Scientist: The target is an HTH luxR-type domain-containing protein from Epilithonimonas, possibly just one domain of it: MIFVLKKIRYTEFKINEVMQDVVLSQDVLSVDSYEEIISLARDNSSEFLFRFKEYYPSFIDKLLEIEPKLKTSELTFCAYLKLNFSTKDIATYTFVTPKAVQNRKNRIRKKLSIDSNIDIYVWFNNIK

The starting binder is a nanobody, numbered sequentially rather than by an antibody scheme: EVQLVESGGGLVQAGGSLRLSCVASGIDLKNDDNAWYRQPPGNERDWVATINIIATNYADSVKGRFTVSRDNAKNTLYLQMNSLEPEDTATYYCWDDDDRIWGQGTLVTVSS

Predicted starting complex, target first:
């Protein structure tokens, strides 16, 4: 009995420590929050960007420091890239061609002054 | 008729305040990307502030002094301008990006 209670208490302590580390990280969401964001993106929901900003406020703030004139549609597209959506995924979810998505990537790269030597997904992943 | 009409410009002494209004008709500003621009005498039109559904943002030259806001019930965009400087002298324009419409402008003159 005492051995079992000590083991349960140690496991609870370890779980709480991991959860605290996750909560302290601005780039890491709970599983439920991540699934919600992904579902909103896949459904092309009008609430996507609003929910995304709640979970990734530092990312949105940093983008607006770099380019204060970013439009809602451009912020939404950057959010897709932050979530690591492929060209095909974005084309499927937004009902456009993959070429149209690639053209949007090129325009965003120019607007954000992303160096041609840097992979666009790496660039967005480096924004916290 | 679809239009944006700015008002509230005028002559003000440095350090003073003005509140600009931009009333929309024929379109709905709610959920749009709206902006204020300004054109100093003899110069190009410069971006001042943007408001959309998730954020407001400002040019560095006006941060902390200007505040953009929107009253959806009145279909009106506002620019509160505090601590005005002579360099803020310009014709101020509102912009609706979703419908790609400019207002006609309102002149602000800041004297030293």
């Amino acid at each position: 009995m005492i051995f079992v209670l000590k083991k349960i208490r140690y496991t609870e302590f370890k779980i709480n420590e991991v959860m605290q580390d996750v909560v302290l990280s601005q780039d890491v969401l709970s599983v439920d929050s991540y699934e919600e964001i992904i579902s909103l993106a896949r459904d092309n929901s009008s609430e996507f960007l609003f929910r995304f900003k709640e979970y990734y406020p530092s990312f949105i703030d940093k983008l607006l420091e770099i380019e204060p004139k970013l439009k809602t549609s451009e912020l939404t597209f950057c959010a897709y890239l932050k979530l690591n959506f492929s060209t095909k995924d974005i084309a499927t979810y937004t009902f456009v061609t993959p070429k149209a998505v690639q053209n949007r990537k090129n325009r965003i790269r120019k607007k954000l002054s992303i160096d041609s030597n840097i992979d666009i997904y790496v660039w967005f992943n480096n924004i916290k | 008729e679809v239009q944006l009409v700015e008002s509230g410009g005028g002559l003000v002494q440095a350090g003073g305040s003005l509140r600009l209004s931009c009333v929309a008709s024929g379109i709905d500003l709610k959920n749009d990307d709206n902006a204020w621009y300004r054109q100093p005498p003899g110069n190009e039109r410069d971006w001042v502030a943007t408001i959309n559904i998730i954020a407001t943002n400002y040019a560095d030259s006006v941060k902390g002094r200007f505040t953009v806001s929107r009253d959806n019930a009145k279909n009106t965009l506002y620019l509160q301008m505090n601590s005005l400087e002579p360099e803020d002298t310009a014709t101020y324009y509102c912009w609706d990006d979703d419908d790609r419409i400019w207002g006609q402008g309102t002149l602000v003159t800041v004297s030293s």

What does the site look like?

Colleague: The target presents L49, F50, K53, I60, L64, T72 and L75 on helices, and P68, K69, L70 and K71 in a loop. The nanobody's CDR2 meets the hydrophobic helical patch, D33 in CDR1 hydrogen-bonds to target T72, framework W47 rests against target P68 and K69, and D97 in CDR3 forms a salt bridge with target K71. Every structure and binding outcome here is computed, not measured.

Scientist: What does the replacement I54V do in the binder's CDR2?

Colleague: It is predicted to be harmless, with no gain either. I54 lies against target L49, F50, K53 and L75. The shorter valine lets go of F50 and L75 but keeps L49, K53 and a backbone hydrogen bond to K53, which apparently suffices. The starting design remains the running best.

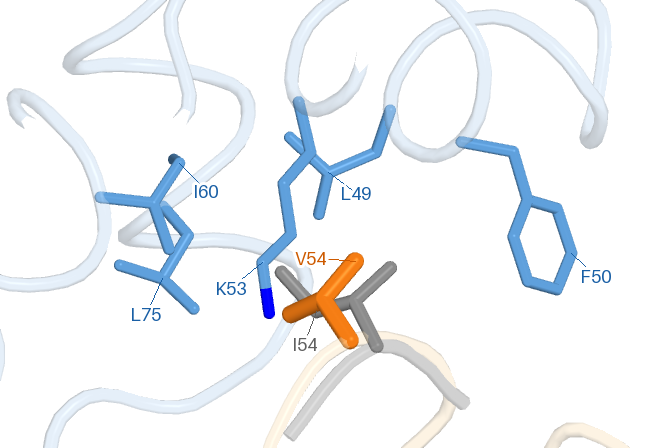
Binder I54V beside target L49, F50, K53 and L75, with the old side chain gray, the new one orange and target residues blue. In every panel, a dashed line is a polar contact in that particular model; the description keeps to bonds found in a majority of the models.

Scientist: And N52M, I54L and N57D together, all in CDR2?

Colleague: That mutant is predicted to be harmful. Originally N52 grazes target L70, T72 and L75, I54 sits in the hydrophobic patch, and N57 touches P68 and hydrogen-bonds to the L64 backbone. The mutant has no reliable placement, so its contacts are unknown and no single replacement can be blamed.

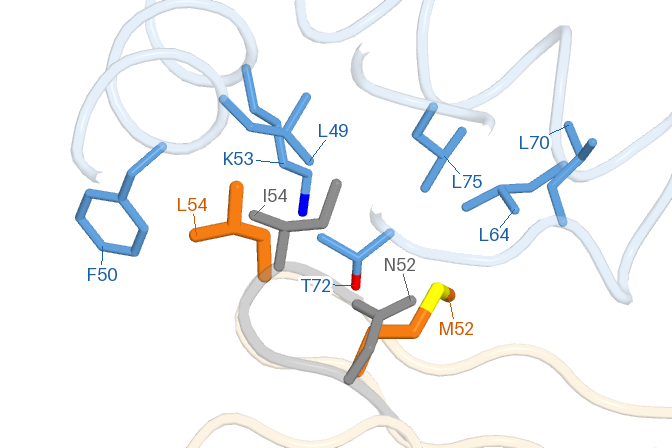
I54L and N52M overlaid on the earlier pose, near target L49, F50, L70, T72 and L75.

Scientist: What about I53L, also in CDR2?

Colleague: This one is predicted to be helpful. Isoleucine touches only target T72, while leucine also reaches F50 and makes a backbone hydrogen bond to T72. Nearby, binder N52 gains a hydrogen bond to the target's L70 backbone, and binder I54 reaches I60. Moving the side chain's branch farther from the backbone seems to seat the whole loop better. This becomes the running best.

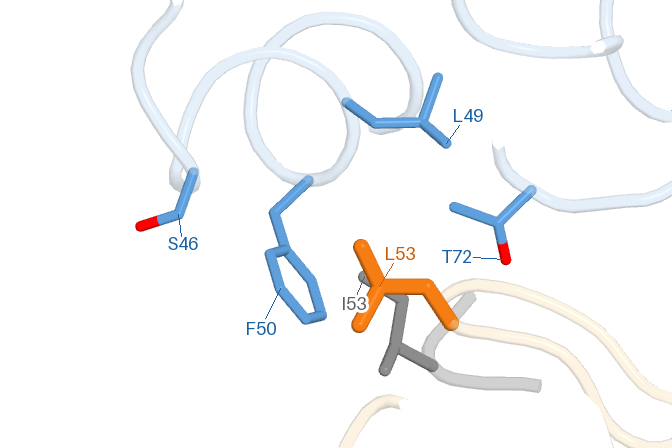
I53L with target L49, F50 and T72.

Scientist: From there, how do L53M, I54K and D97L fare?

Colleague: They are predicted to be very harmful, leaving no trustworthy pose. Lysine brings charge to a position surrounded by target L49, F50, I60 and L75, and leucine cannot replace D97's salt bridge to target K71. Methionine also changes the shape offered to F50 and T72. Any of these could contribute.

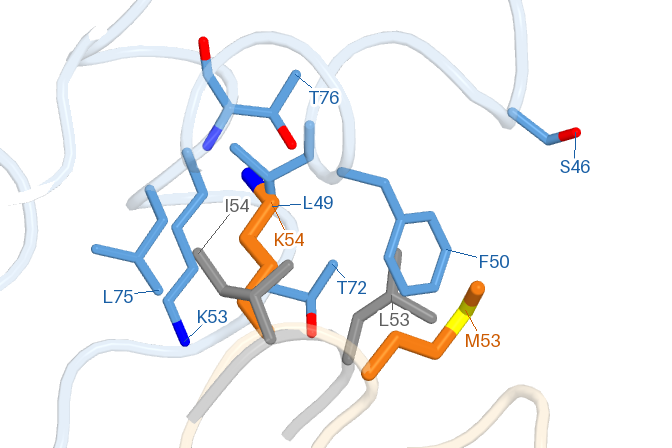
I54K and L53M overlaid on the earlier pose, near target L49, F50, K53, T72 and L75.

Scientist: Suppose the binder takes D33Q, I54M and A55I.

Colleague: The combination is predicted to be very harmful, and its position on the target is uncertain. D33 normally hydrogen-bonds to both the side chain and backbone of target T72, which a longer, neutral glutamine may not manage. Methionine reshapes the contact with the hydrophobic patch, and isoleucine adds bulk where A55 just brushes target K53 and L64. Their effects cannot be separated.

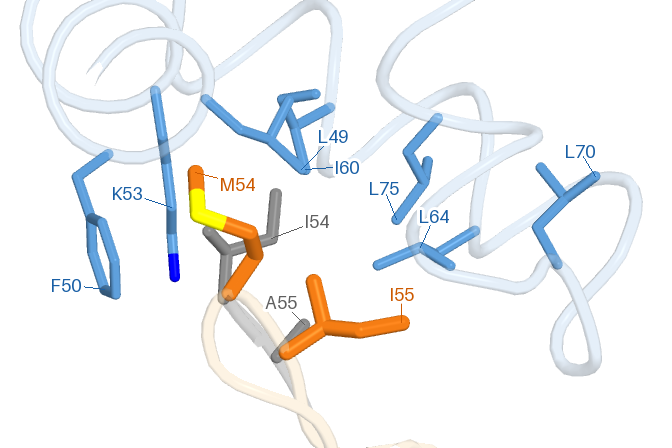
I54M and A55I overlaid on the earlier pose, near target F50, K53, I60 and L64.

Scientist: How does I54V behave with binder L53 in place?

Colleague: It is again predicted to be harmless. Valine gives up target I60 and L75 but retains L49, F50, K53 and the backbone hydrogen bond, so the lost contacts look dispensable. The running best keeps I54.

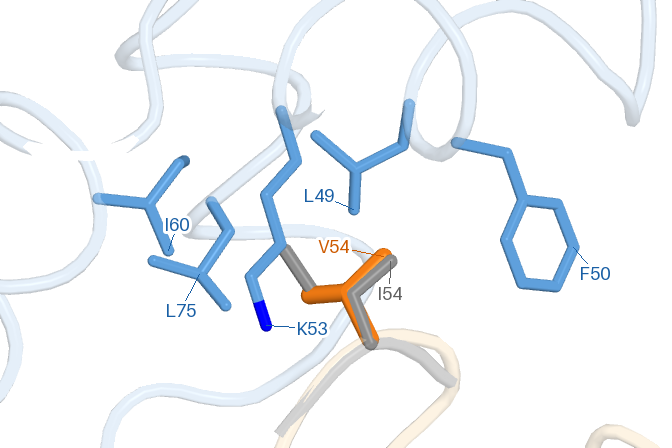
I54V among target L49, F50, K53, I60 and L75.

Scientist: What happens with D33L, N52R and L53I?

Colleague: This mutant is predicted to be harmful, with no dependable binding pose. Leucine's side chain cannot make D33's hydrogen bonds to target T72, arginine is much larger than the asparagine that bonds to the L70 backbone, and L53I undoes the earlier helpful replacement. Each is a plausible cause.

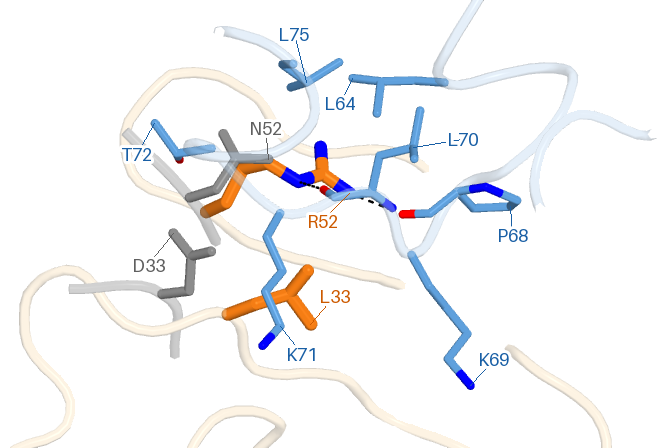
N52R and D33L near target K69, L70, K71 and T72.

Scientist: And D33N alone, in CDR1?

Colleague: It is predicted to be very harmful. D33 lies against target K71 and T72, hydrogen-bonding to the latter, whereas the mutant cannot be placed with confidence. Asparagine is nearly the same size, but it is neutral and trades an accepting oxygen for a donating amide group. That suggests the carboxylate itself matters, for accepting hydrogen bonds and perhaps for complementing the nearby lysine.

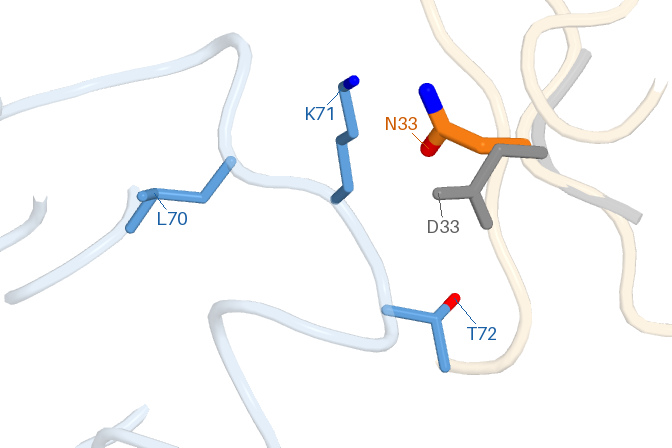
D33N beside target L70, K71 and T72.

Scientist: What does N52Y do by itself?

Colleague: It is predicted to be very harmful, and no convincing pose emerges. N52 hydrogen-bonds to the target's L70 backbone, and an aromatic ring probably cannot fit there and preserve that bond. The mutants with methionine or arginine here are consistent with limited room, though they carry other replacements.

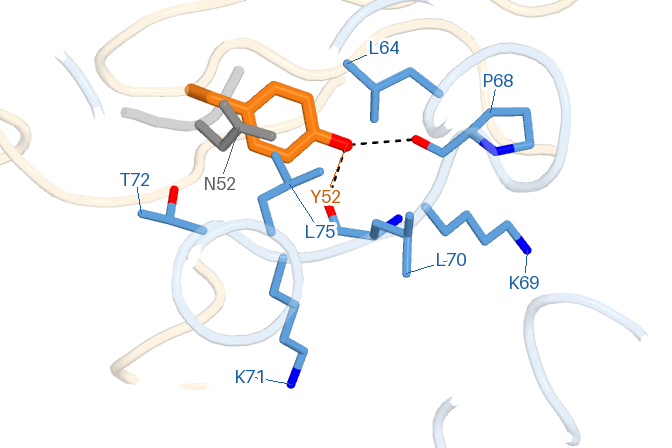
N52Y near target L64, L70, K71, T72 and L75.

Scientist: How about N31D, N57T and R100K, one in each CDR?

Colleague: Together they are predicted to be very helpful. In the running best, N57 only rests against target P68. Threonine keeps that, adds L64 and hydrogen-bonds to the P68 backbone, a good use of its methyl and hydroxyl groups. Binder position 31 has no steady contact before or after, and K100 sits near the like-charged target K71, where R100 has no lasting contact by this stage. T57 is the likeliest contributor, but it is not isolated. All three carry forward in the new running best.

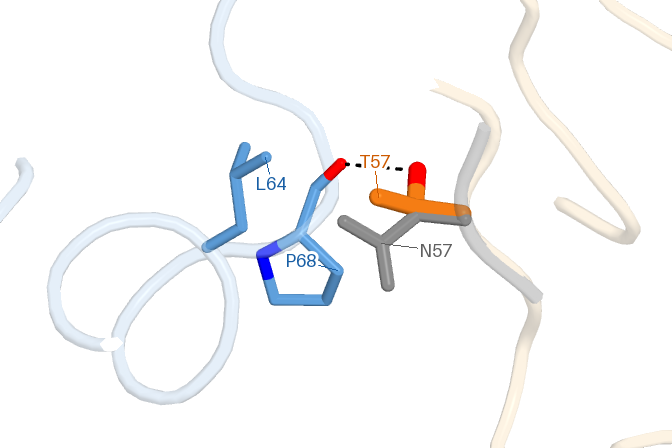
N57T with target L64 and P68.

Scientist: What does I54V do in that background?

Colleague: Once more it is predicted to be harmless. Target I60 and L75 drop out of reach, while L49, F50, K53 and the backbone hydrogen bond stay. A slightly smaller hydrophobic side chain seems adequate but offers no advantage, so I54 remains.

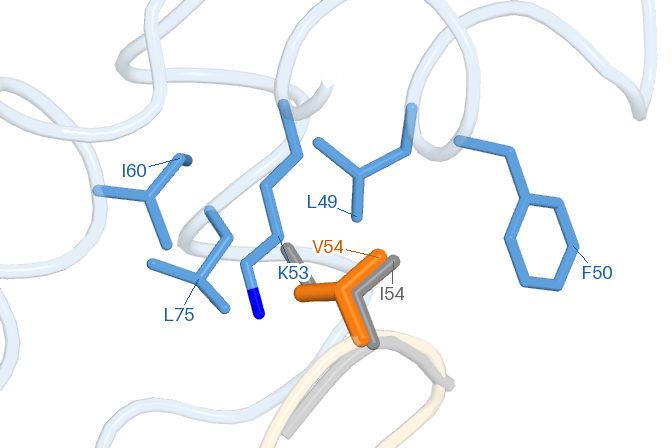
I54V against target L49, F50, K53, I60 and L75.

Scientist: And the binder replacements N34V, L53I and K100D?

Colleague: They are predicted to be very harmful, and the contacts do not explain why. Isoleucine keeps what L53 now has, touching target L49, F50 and T72 with a backbone hydrogen bond to T72. Position 34 in CDR1 makes no steady contact either way, and D100 removes the like charge near target K71 without forming a salt bridge.

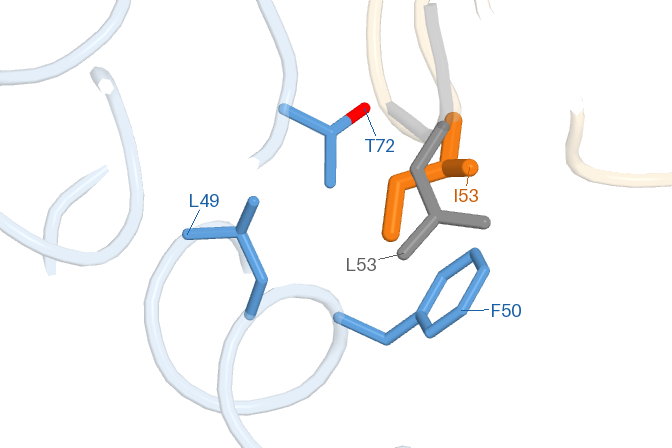
L53I with target L49, F50 and T72.

Scientist: What comes of D33R, N52M and K100E?

Colleague: This mutant is predicted to be very harmful and has no well-defined pose. Arginine replaces the carboxylate that bonds to target T72 with a positive charge beside K71, and methionine lacks N52's amide for the L70 backbone. Glutamate might be expected to suit K71, but any benefit is invisible in this company.

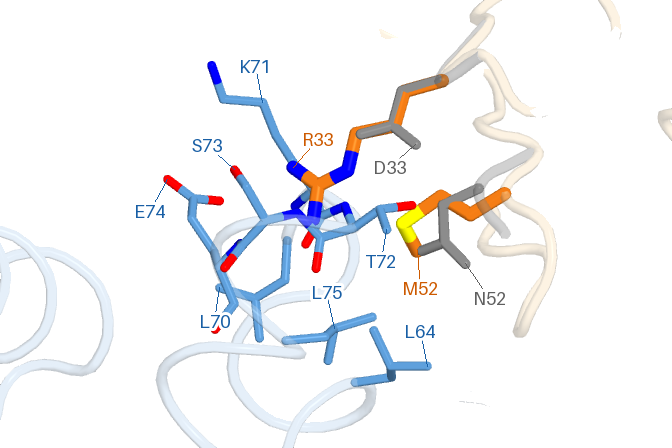
D33R and N52M overlaid on the earlier pose, near target L70, K71, T72 and L75.

Scientist: What about L53V alone?

Colleague: It is predicted to be harmful. Valine still touches target T72 but loses L49, F50 and the backbone hydrogen bond. Like the starting isoleucine, it branches close to the backbone, and it is shorter too. Binder position 53 seems to need leucine's reach, even though its neighbour 54 tolerates valine.

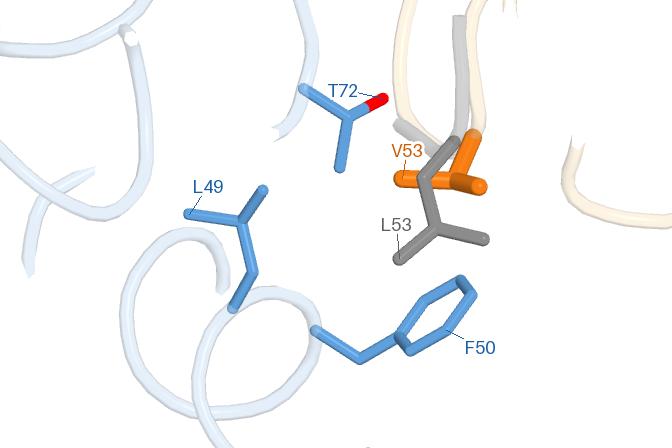
L53V beside target L49, F50 and T72.

Scientist: Take L53S, T57K and K100E together.

Colleague: They are predicted to be very harmful, with the binder's placement unresolved. Serine is small and polar where leucine meets target L49 and F50, and lysine is long and charged where threonine fits against L64 and P68. Either could cost hydrophobic contact, and glutamate's share remains unknown.

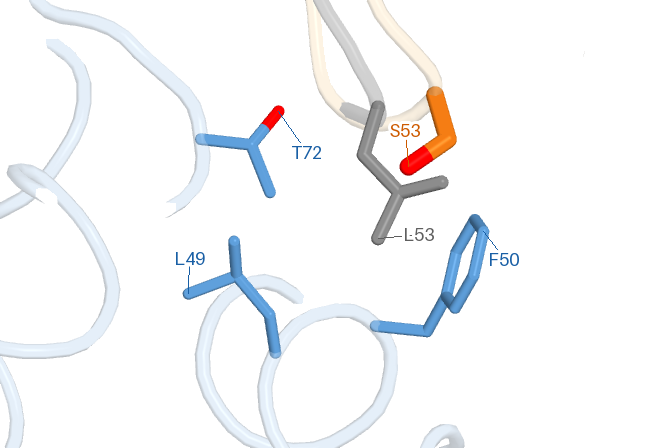
L53S overlaid on the earlier pose, near target L49, F50 and T72.

Scientist: How does D33Y fare?

Colleague: It is predicted to be very harmful. Tyrosine stays against target K71 and gains contact with K69, including a hydrogen bond to its backbone, but loses T72 altogether. The new contacts apparently cannot make up for that. As with asparagine, the result points to a specific need for aspartate.

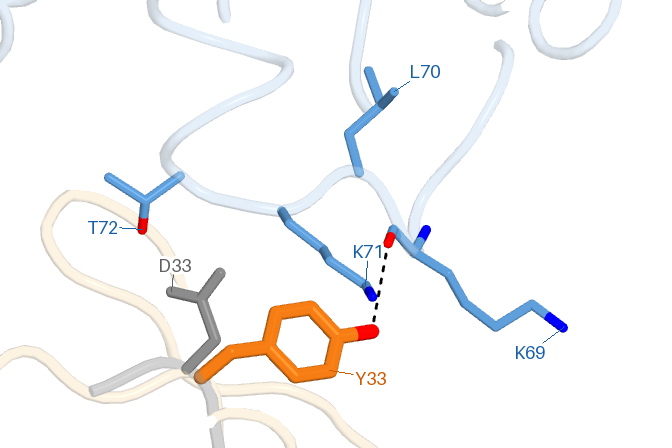
D33Y near target K69, L70, K71 and T72.

Scientist: And L53P, I54V and T57S in CDR2?

Colleague: The set is predicted to be very harmful. Proline only skims target T72, losing L49, F50 and the backbone hydrogen bond, and binder N52 loses its bond to L70. Valine gives up contact with the target's L75 and packing against K53, though it keeps the backbone bond. Serine retains the P68 interactions but loses L64. Proline, which is rigid and lacks a backbone NH, is the main suspect, but it is not isolated.

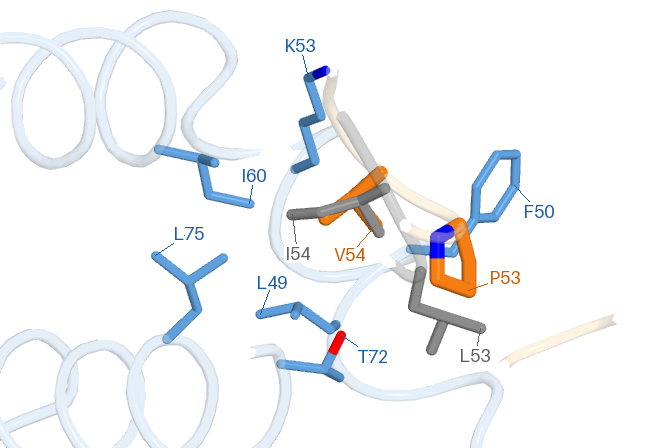
I54V and L53P among target L49, F50, K53, I60 and T72.

Scientist: What does T57L do?

Colleague: It is predicted to be very harmful. Leucine still touches target L64 and P68, but the hydrogen bond to the P68 backbone disappears. Hydrophobic contact alone seems insufficient here, and the extra bulk may also fit poorly.

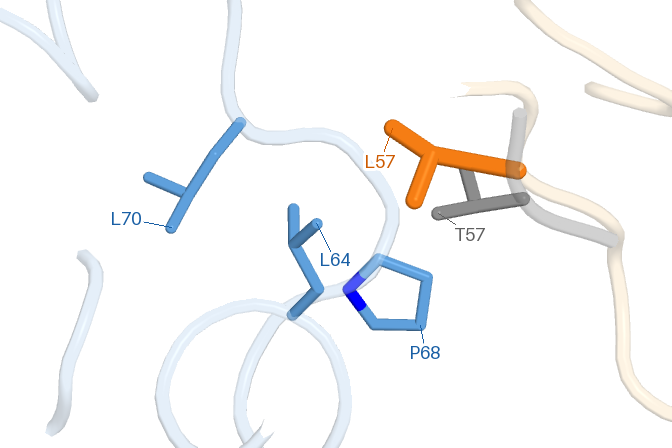
T57L beside target L64, P68 and L70.

Scientist: Which design comes out best overall?

Colleague: The one carrying N31D, I53L, N57T and R100K. It is predicted to bind far better than the start, with moderate confidence in the modelled interface: EVQLVESGGGLVQAGGSLRLSCVASGIDLKDDDNAWYRQPPGNERDWVATINLIATTYADSVKGRFTVSRDNAKNTLYLQMNSLEPEDTATYYCWDDDDKIWGQGTLVTVSS

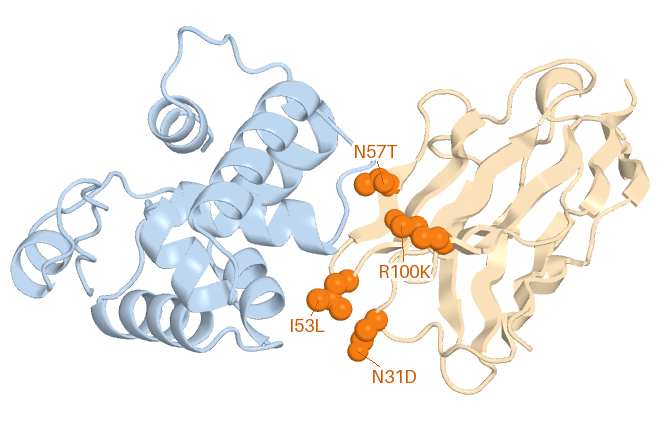
The whole final complex, with the target pale blue, the binder pale orange and side chains that differ from the start as orange spheres.

Scientist: So what does this target want from a binder?

Colleague: The predictions favor a hydrophobic CDR2 tip flanked by compact polar side chains. Binder position 53 does best with leucine, reaching target L49 and F50, while 54 accepts isoleucine or valine. Around them, the favored residues are aspartate at 33 for target T72, asparagine at 52 for the L70 backbone, and threonine at 57 for L64 and the P68 backbone. Binder W47 against P68 and K69, and D97 pairing with K71, complete the interface, though neither is varied alone.

The predictions argue against replacing D33, even with asparagine, and against tyrosine at 52, valine at 53 or leucine at 57. Charge in the hydrophobic patch and proline at 53 also look unfavorable, but that evidence comes only from combined replacements.